# Mutations in a nanobody against a Fibrobacter flavodoxin domain-containing protein

The target is a flavodoxin domain-containing protein from Fibrobacter.

Target sequence: MNSIIIYGSRYGSTKRYAERLAEITGLKAVFYTDVKNVADYDRVVYLGALCAGGVMGLKKTVCGLSASQELFVATVGLADPTDAENVNHIRGCIKKQVPASHYDESKIFHLRGAIDYTPMANKSTS

Starting nanobody, numbered sequentially along the chain: QVQLVESGGGSVQAGGSLRLSCVASGFISRIVVMGWFRQAPGKEREGVAALVRLYGVPYYADSVKGRFTVSLDNAKNTVYLQMNSLKPEDTALYYCAARYMGSGWSTSPSAYTYWGQGTQVTVSA

The two are predicted to dock like this:
């Protein structure tokens, strides 16, 4: 399984989450405009900032995917993801950006920017 | 609100196997790491296994590597712990736990936001 992390904002929490996920998984993390040959990967993990039109860079990224490629999406924004109206709105935007063949709510995650950060267990001693 | 419900605990003889399940419900879209902890009587709660839901990368405590397998069914919001070659020292109350994405792997209970009620595993000599 050949996998890549792609992120849609160079600033703030989106890049930090992408870099953290890359550290945990050992995967390459690449800014969405720098991706070469996205079709070379079996799985794409996309982290995108929320903006007025939905998830930044998501539509451009998924236009390059074939139906056989697996897509995971994590959104990053200031809206409270424990509020069902916020989640429904975000998912409505994603549904418009992503072809039906790649839209899978079980593979969509909603992260809150600076609030979701929790100090990590690698600082923990038992 | 996130709710975690464990099942699959029980009694087995040494060398036996058990499979634990943990079903997550509620607003789980912020939950990126799910894992298993255990606590034997008189001991601190310790991390057993965990994985990242976005990709499914597992982490294991050294004491269970090669014997336990953590896996995920994202469609069912369920994390599993397959426990093989069980030893009496595996006897403990096993907890499912979940947390937001942050820095690194976590073996500390304080890094986890949501907890199940626990399911007892008892391994006889």
């Amino acid at each position: 399984m050949n996998s890549i992390i792609i992120y849609g904002s160079r600033y703030g929490s989106t890049k930090r989450y992408a870099e953290r996920l890359a550290e945990i998984t050992g995967l390459k993390a690449v800014f969405y405009t720098d991706v070469k040959n996205v079709a070379d990967y079996d799985r794409v993990v996309y982290l995108g900032a929320l903006c007025a039109g939905g998830v930044m860079g998501l539509k451009k990224t998924v236009c390059g995917l074939s139906a056989s490629q697996e897509l995971f999406v994590a959104t990053v924004g200031l809206a409270d993801p424990t509020d069902a109206e916020n989640v429904n709105h975000i998912r409505g935007c994603i549904k418009k950006q992503v072809p039906a063949s790649h839209y899978d709510e079980s593979k969509i995650f909603h992260l809150r920017g600076a609030i979701d950060y929790t100090p990590m267990a690698n600082k923990s001693t038992s | 609100q996130v709710q975690l419900v464990e099942s699959g605990g029980g009694s087995v003889q040494a060398g036996g196997s058990l499979r634990l399940s943990c079903v997550a419900s509620g607003f789980i879209s912020r939950i990126v790491v799910m894992g298993w902890f255990r606590q034997a009587p008189g001991k601190e709660r310790e991390g057993v296994a965990a994985l990242v839901r976005l990709y499914g990368v597992p982490y294991y405590a050294d004491s269970v590597k090669g014997r336990f397998t953590v896996s995920l069914d994202n469609a069912k919001n369920t994390v599993y712990l397959q426990m093989n070659s069980l030893k009496p020292e595996d006897t403990a109350l096993y907890y499912c736990a979940a947390r937001y994405m942050g820095s690194g792997w976590s073996t500390s209970p304080s890094a986890y936001t949501y907890w199940g009620q626990g399911t007892q595993v008892t391994v006889s000599a």

All structures and binding effects described here are computational predictions that await experimental testing.

## 1. G104I

With G104I in CDR3, predicted binding is essentially unchanged. The glycine only grazes target R20, and isoleucine finds no lasting partner, so the added hydrophobic bulk appears to go unused. The starting design is retained.

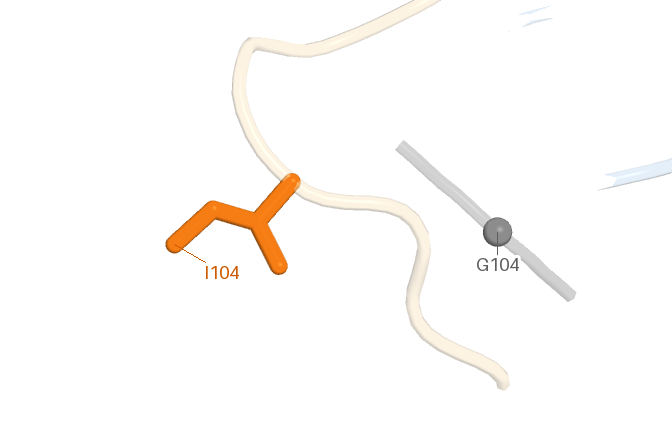
G104I, with the old residue in gray and the new in orange; target residues, blue in other close-ups, are too distant to appear. These views use one predicted model apiece and draw its polar contacts as dashes; the description keeps to bonds found in a majority of the models.

## 2. F27I, R30L and W105S

Together, F27I and R30L in CDR1 and W105S in CDR3 have a neutral predicted effect. Positions 27 and 30 still meet target T82 and P81, but the salt bridge to target D116 and the tryptophan's contact with target I24 disappear. The binder also shifts, which may offset these losses. None of the mutations is kept.

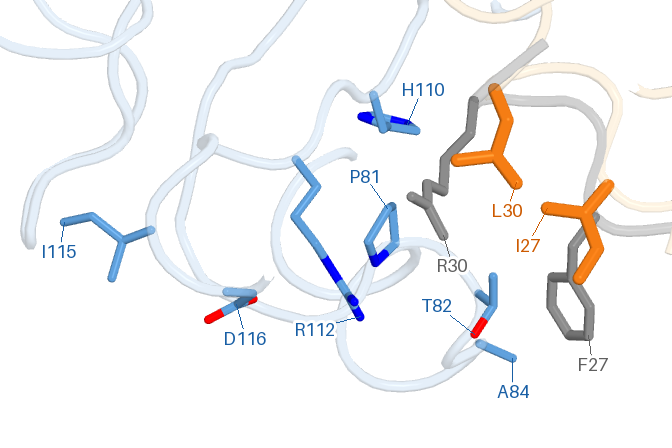
R30L and F27I with target residues including P81, T82 and D116.

## 3. S106D

S106D in CDR3 is predicted to diminish binding and is dropped. The serine has no consistent target contact, yet with aspartate the binder cannot be placed reliably. Lost contacts do not explain this, although a negative charge may be unwelcome here.

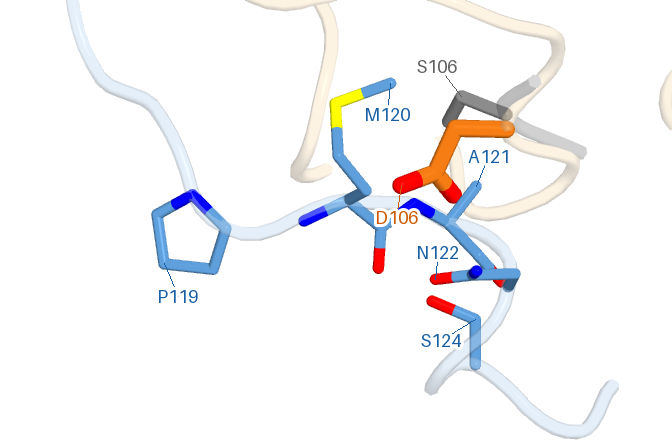
S106D laid onto the earlier pose, near target P119, M120, A121, N122 and S124.

## 4. L54N

The CDR2 mutation L54N gives a poorer predicted binder. Leucine sits among target L21, A74 and F109, whereas the asparagine candidate has no well-defined binding mode. A polar amide probably suits this hydrophobic patch badly, since it would shed water without gaining hydrogen bonds. Leucine stays.

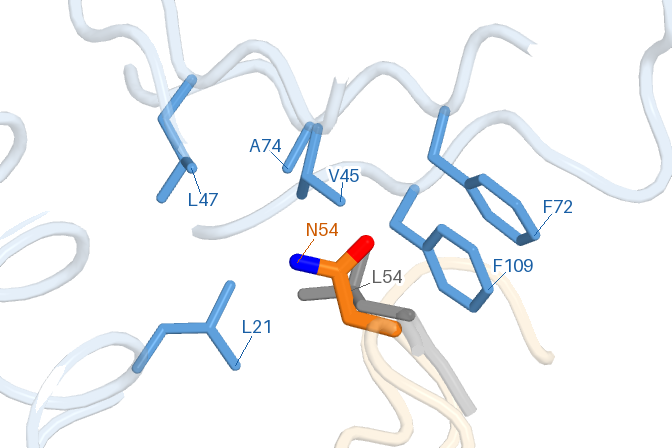
L54N laid onto the earlier pose, among target residues including L21, A74 and F109.

## 5. S106L

Predicted binding is improved by S106L in CDR3. Unlike serine, leucine lightly reaches target I24, while binder R30, Y55 and W105 lose packing against target P81, R43 and I24, respectively. These contacts alone hardly explain the gain, but the contrast with aspartate suggests that the position favors a nonpolar side chain. This candidate becomes the best design so far.

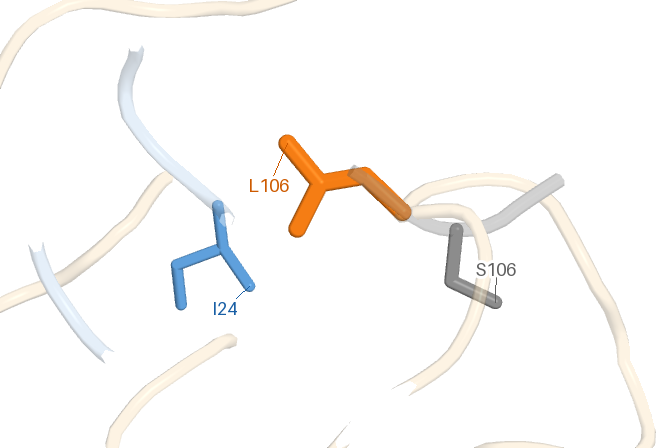
S106L beside target I24.

## 6. Y100H

Y100H in CDR3 leaves predicted binding about the same. Neither ring engages the target steadily, so the exchange appears to matter little in this background. Tyrosine is retained.

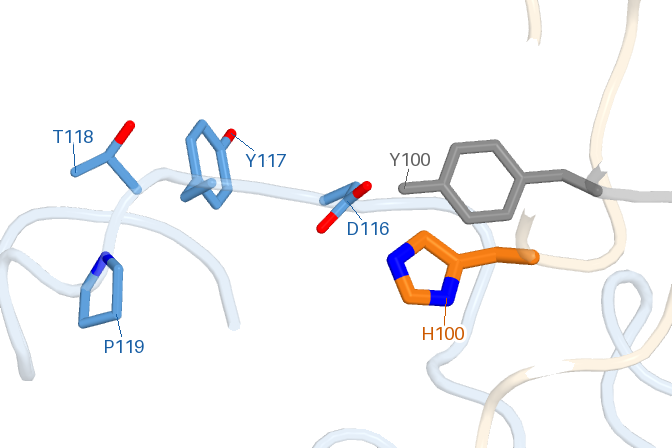
Y100H with target D116, Y117, T118 and P119.

## 7. S29Q, M101Y and S110Q

Combining S29Q in CDR1 with M101Y and S110Q in CDR3 has a strongly negative predicted effect. Beforehand, binder S29 skirts target P81 and F109 to L111, binder M101 rests against target Y17, R20 and L21, and binder S110 has no regular partner. Afterwards, the arrangement of the complex is uncertain. Crowding at position 29 or 101 is plausible, but no single mutation can be blamed, and all are discarded.

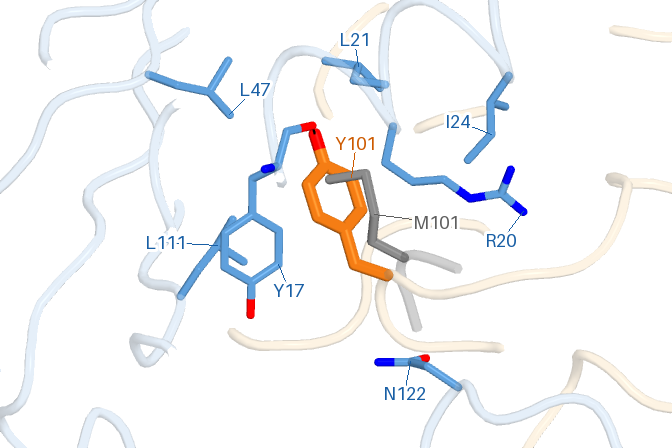
M101Y with target residues including Y17, R20, L21 and I24.

## 8. M101D

The M101D candidate is a far poorer predicted binder and is set aside. The flexible, nonpolar CDR3 methionine lies along the target helix bearing Y17, R20 and L21, while aspartate yields no dependable placement. A short, charged side chain presumably cannot cover the same surface.

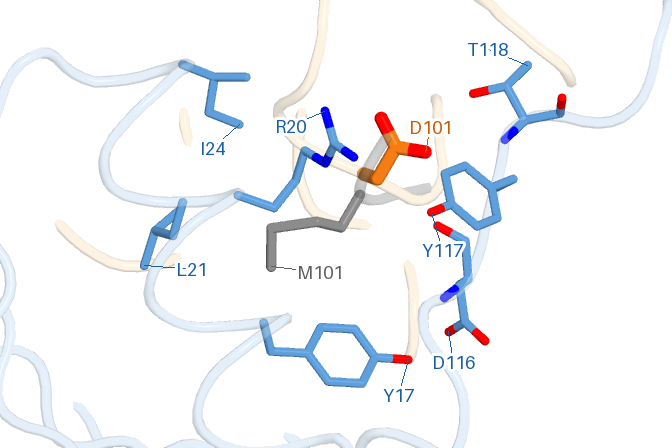
M101D laid onto the earlier pose, near target residues including Y17, R20, L21 and D116.

## 9. F27S

Predicted binding is reduced by F27S in CDR1. Phenylalanine covers target loop residues P81 and T82, and with serine the binder's position becomes unclear. Isoleucine is tolerated alongside other mutations in candidate 2, so hydrophobic bulk may matter more than aromaticity. Phenylalanine stays.

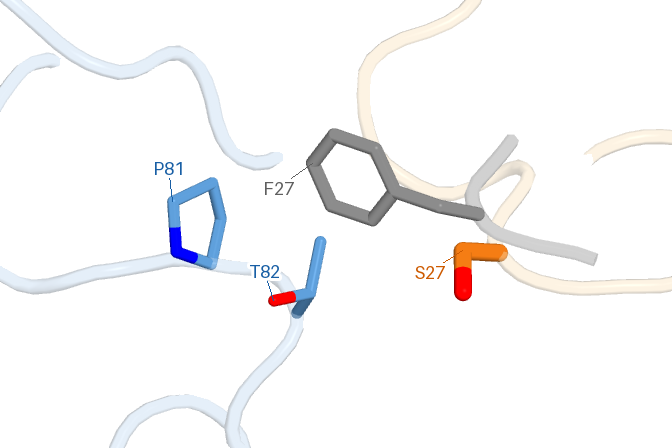
F27S beside target P81 and T82.

## 10. F27D, Y100L and G102F

F27D in CDR1, with Y100L and G102F in CDR3, is predicted to diminish binding greatly. No convincing complex emerges, and none is kept. Aspartate removes the ring lying against target P81 and T82, while phenylalanine adds bulk where glycine approaches target R20, I24 and D116. Binder Y100 has no stable contact to lose, but the individual effects cannot be separated.

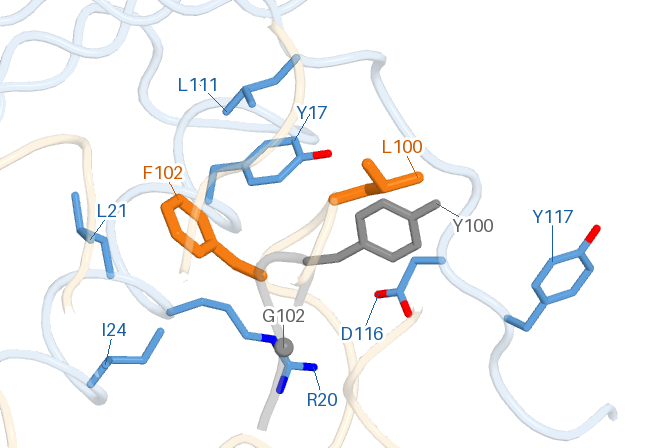
G102F and Y100L with target residues including R20, I24 and D116.

## 11. T113I

T113I in CDR3 is predicted to boost binding. Neither threonine nor isoleucine holds a target contact, although binder L54 exchanges target A74 for V45. The contacts offer no direct explanation, and an effect on loop conformation is only a possibility. T113I joins S106L in the best design so far.

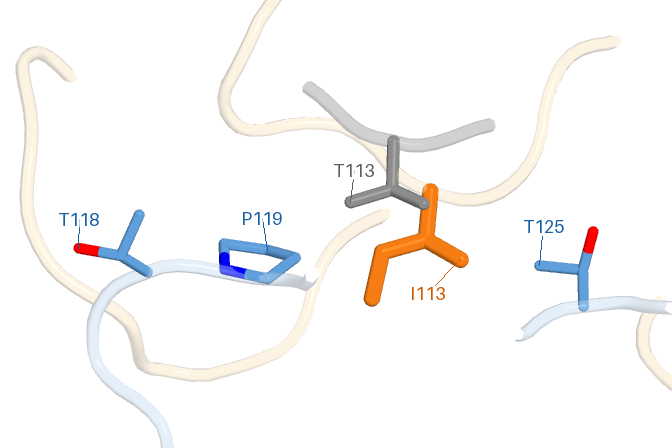
T113I with target T118, P119 and T125.

## 12. S29A, R53K and Y55H

With S29A in CDR1 and R53K and Y55H in CDR2, predicted binding is sharply reduced. Before mutation, binder S29 forms a backbone hydrogen bond with target H110, and binder R53 leans on target F109. Binder Y55 contacts target S3, T25, L27 and R43, with a backbone hydrogen bond to the last. The candidate has no trustworthy pose, leaving the responsible mutation unknown, and is discarded.

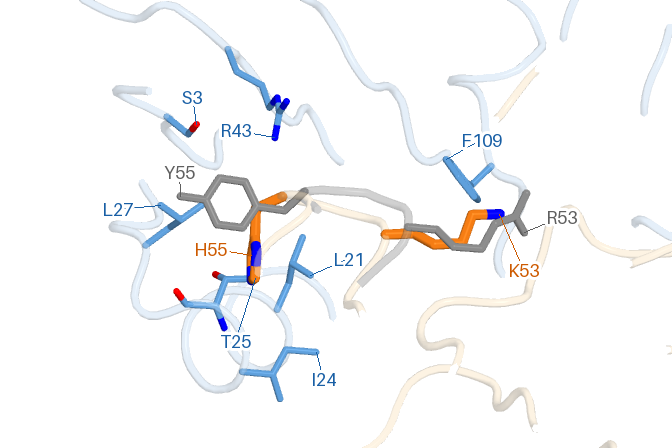
Y55H and R53K laid onto the earlier pose, with target residues including T25, L27, R43 and F109.

## 13. V32Y

The predicted effect of V32Y in CDR1 is strongly negative. Valine only brushes target L111, yet tyrosine leaves the complex poorly defined. The much larger ring probably lacks room, suggesting that light contact need not mean spare space. Valine is retained.

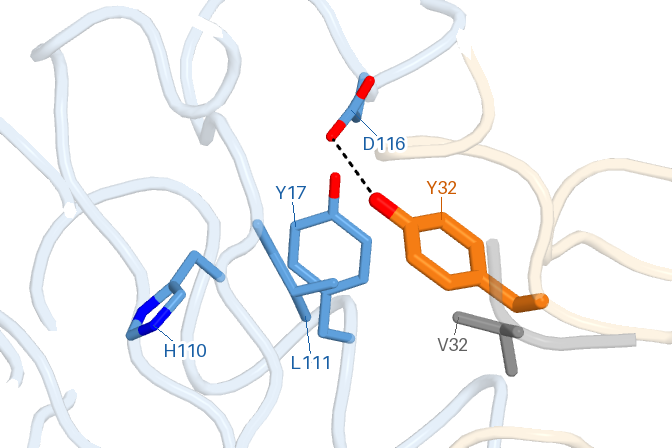
V32Y with target Y17, H110, L111 and D116.

## 14. R30T, V33I and Y100I

The candidate carrying R30T and V33I in CDR1 and Y100I in CDR3 is a better predicted binder. Arginine at position 30 by now lies against target R112, whereas threonine meets target P81. Position 33 stays at the edge of target I24, and position 100 remains unengaged. Binder Q1 and L54 gain contacts with target T82 and A74, respectively, while binder V52 loses target T25. This comparison cannot assign credit, and all three mutations pass into the best design so far.

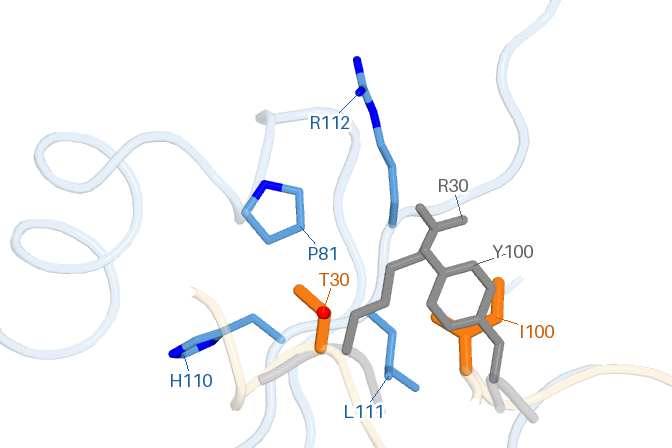
R30T and Y100I with target P81, H110, L111 and R112.

## 15. L54Y

L54Y in CDR2 produces a far poorer predicted binder and is rejected. Leucine nestles among target L21, V45, A74 and F109, but the tyrosine candidate cannot be positioned with confidence. Taken with L54N, this suggests a pocket selective for both size and nonpolar character.

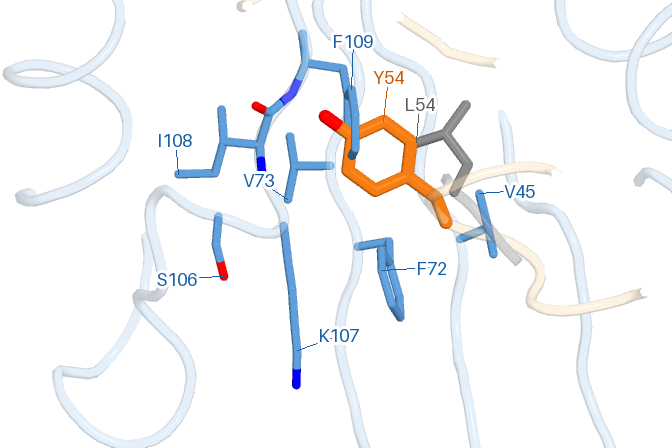
L54Y laid onto the earlier pose, with target residues including V45, F72 and F109.

## 16. I100Y

I100Y, which restores the CDR3 tyrosine, has a positive predicted effect and is carried forward. Where isoleucine has no steady partner, tyrosine just reaches target I115. Binder V32 gains target F109, binder L54 trades target L21 for F72, and binder Y55 loses target S3. The benefit may come from this wider adjustment. It also implies that candidate 14 owes its gain to R30T, V33I or both.

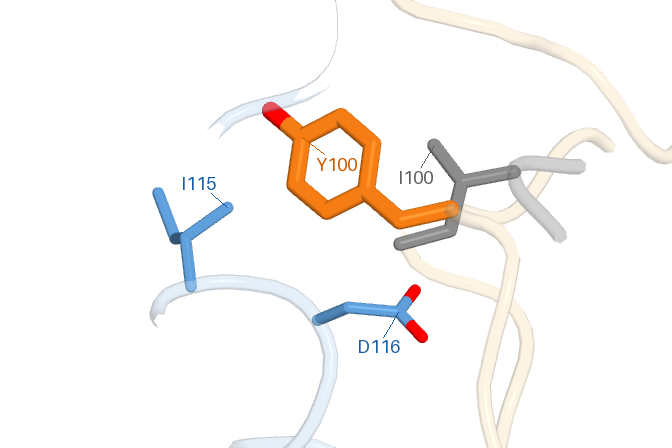
I100Y beside target I115 and D116.

## 17. G102R

G102R in CDR3 is predicted to diminish binding. Glycine makes a backbone hydrogen bond to target R20, which arginine replaces with glancing contacts to target R20, I115 and D116. Binder V32 also loses target F109, although binder Y55 regains target S3. A side chain here may disturb the loop's close approach, so glycine stays.

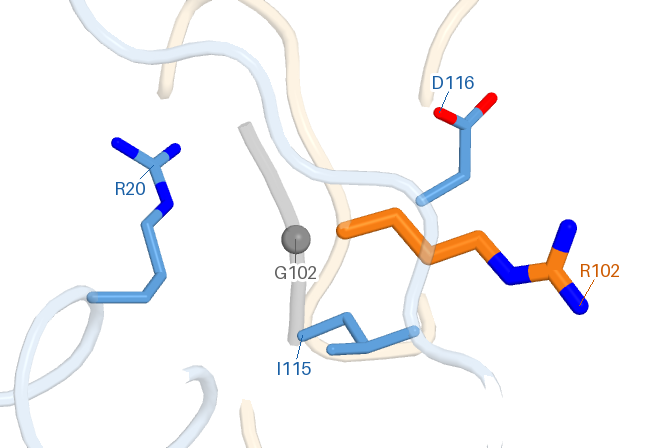
G102R with target R20, I115 and D116.

## 18. Y55S

Predicted binding is effectively unchanged by Y55S in CDR2. Serine gives up packing against target T25 and L27 but preserves the backbone hydrogen bond to target R43. Binder V52 gains target I24 and T25, possibly compensating, while binder L54 trades target F72 for L21 and binder V32 loses target F109. The mutation is not adopted.

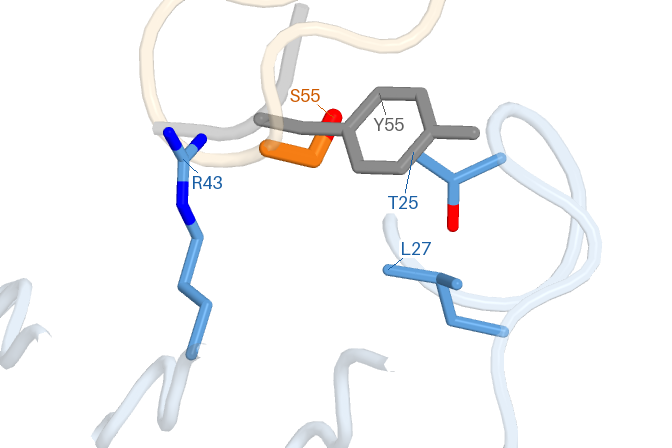
Y55S with target T25, L27 and R43.

## The resulting design and the target's preferences

Candidate 16 is the best design overall. It carries R30T, V33I, S106L and T113I and is a far better predicted binder than the start, with a confidently modelled interface.

Final sequence: QVQLVESGGGSVQAGGSLRLSCVASGFISTIVIMGWFRQAPGKEREGVAALVRLYGVPYYADSVKGRFTVSLDNAKNTVYLQMNSLKPEDTALYYCAARYMGSGWLTSPSAYIYWGQGTQVTVSA

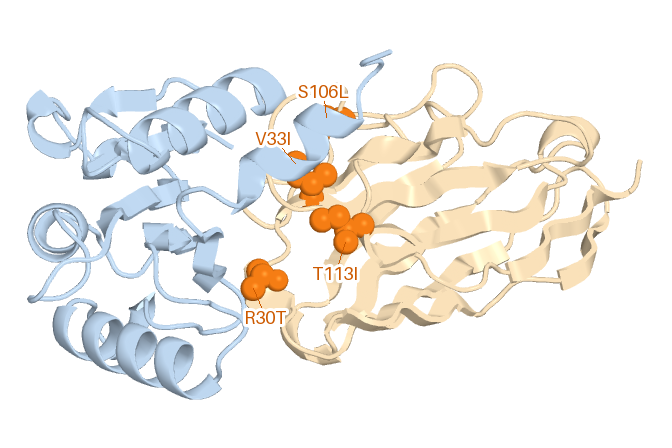
The final complex, with the target in pale blue, the binder in pale orange and side chains that differ from the start as orange spheres.

The predictions favor hydrophobic side chains of suitable size in all three binder loops. L54 occupies the patch formed by target V45, F72 and F109, M101 covers target Y17 and L21, and L106 meets target I24. In CDR1, a bulky nonpolar residue at position 27 suits the target loop around T82, and compact V32 lies against target F109. Binder T30 and I33 are favored as a pair, while Y100 and I113 help for less evident reasons.

Backbone hydrogen bonds complete the modelled interface, linking binder S29 to target H110, binder Y55 to target R43, and binder G102 and G104 to target R20. Glycine is preferred at binder position 102, whereas the ring at 55 appears dispensable. In the binder, the predictions argue against aspartate at 101 or 106, serine at 27, asparagine or tyrosine at 54, and large side chains at 32 or 102.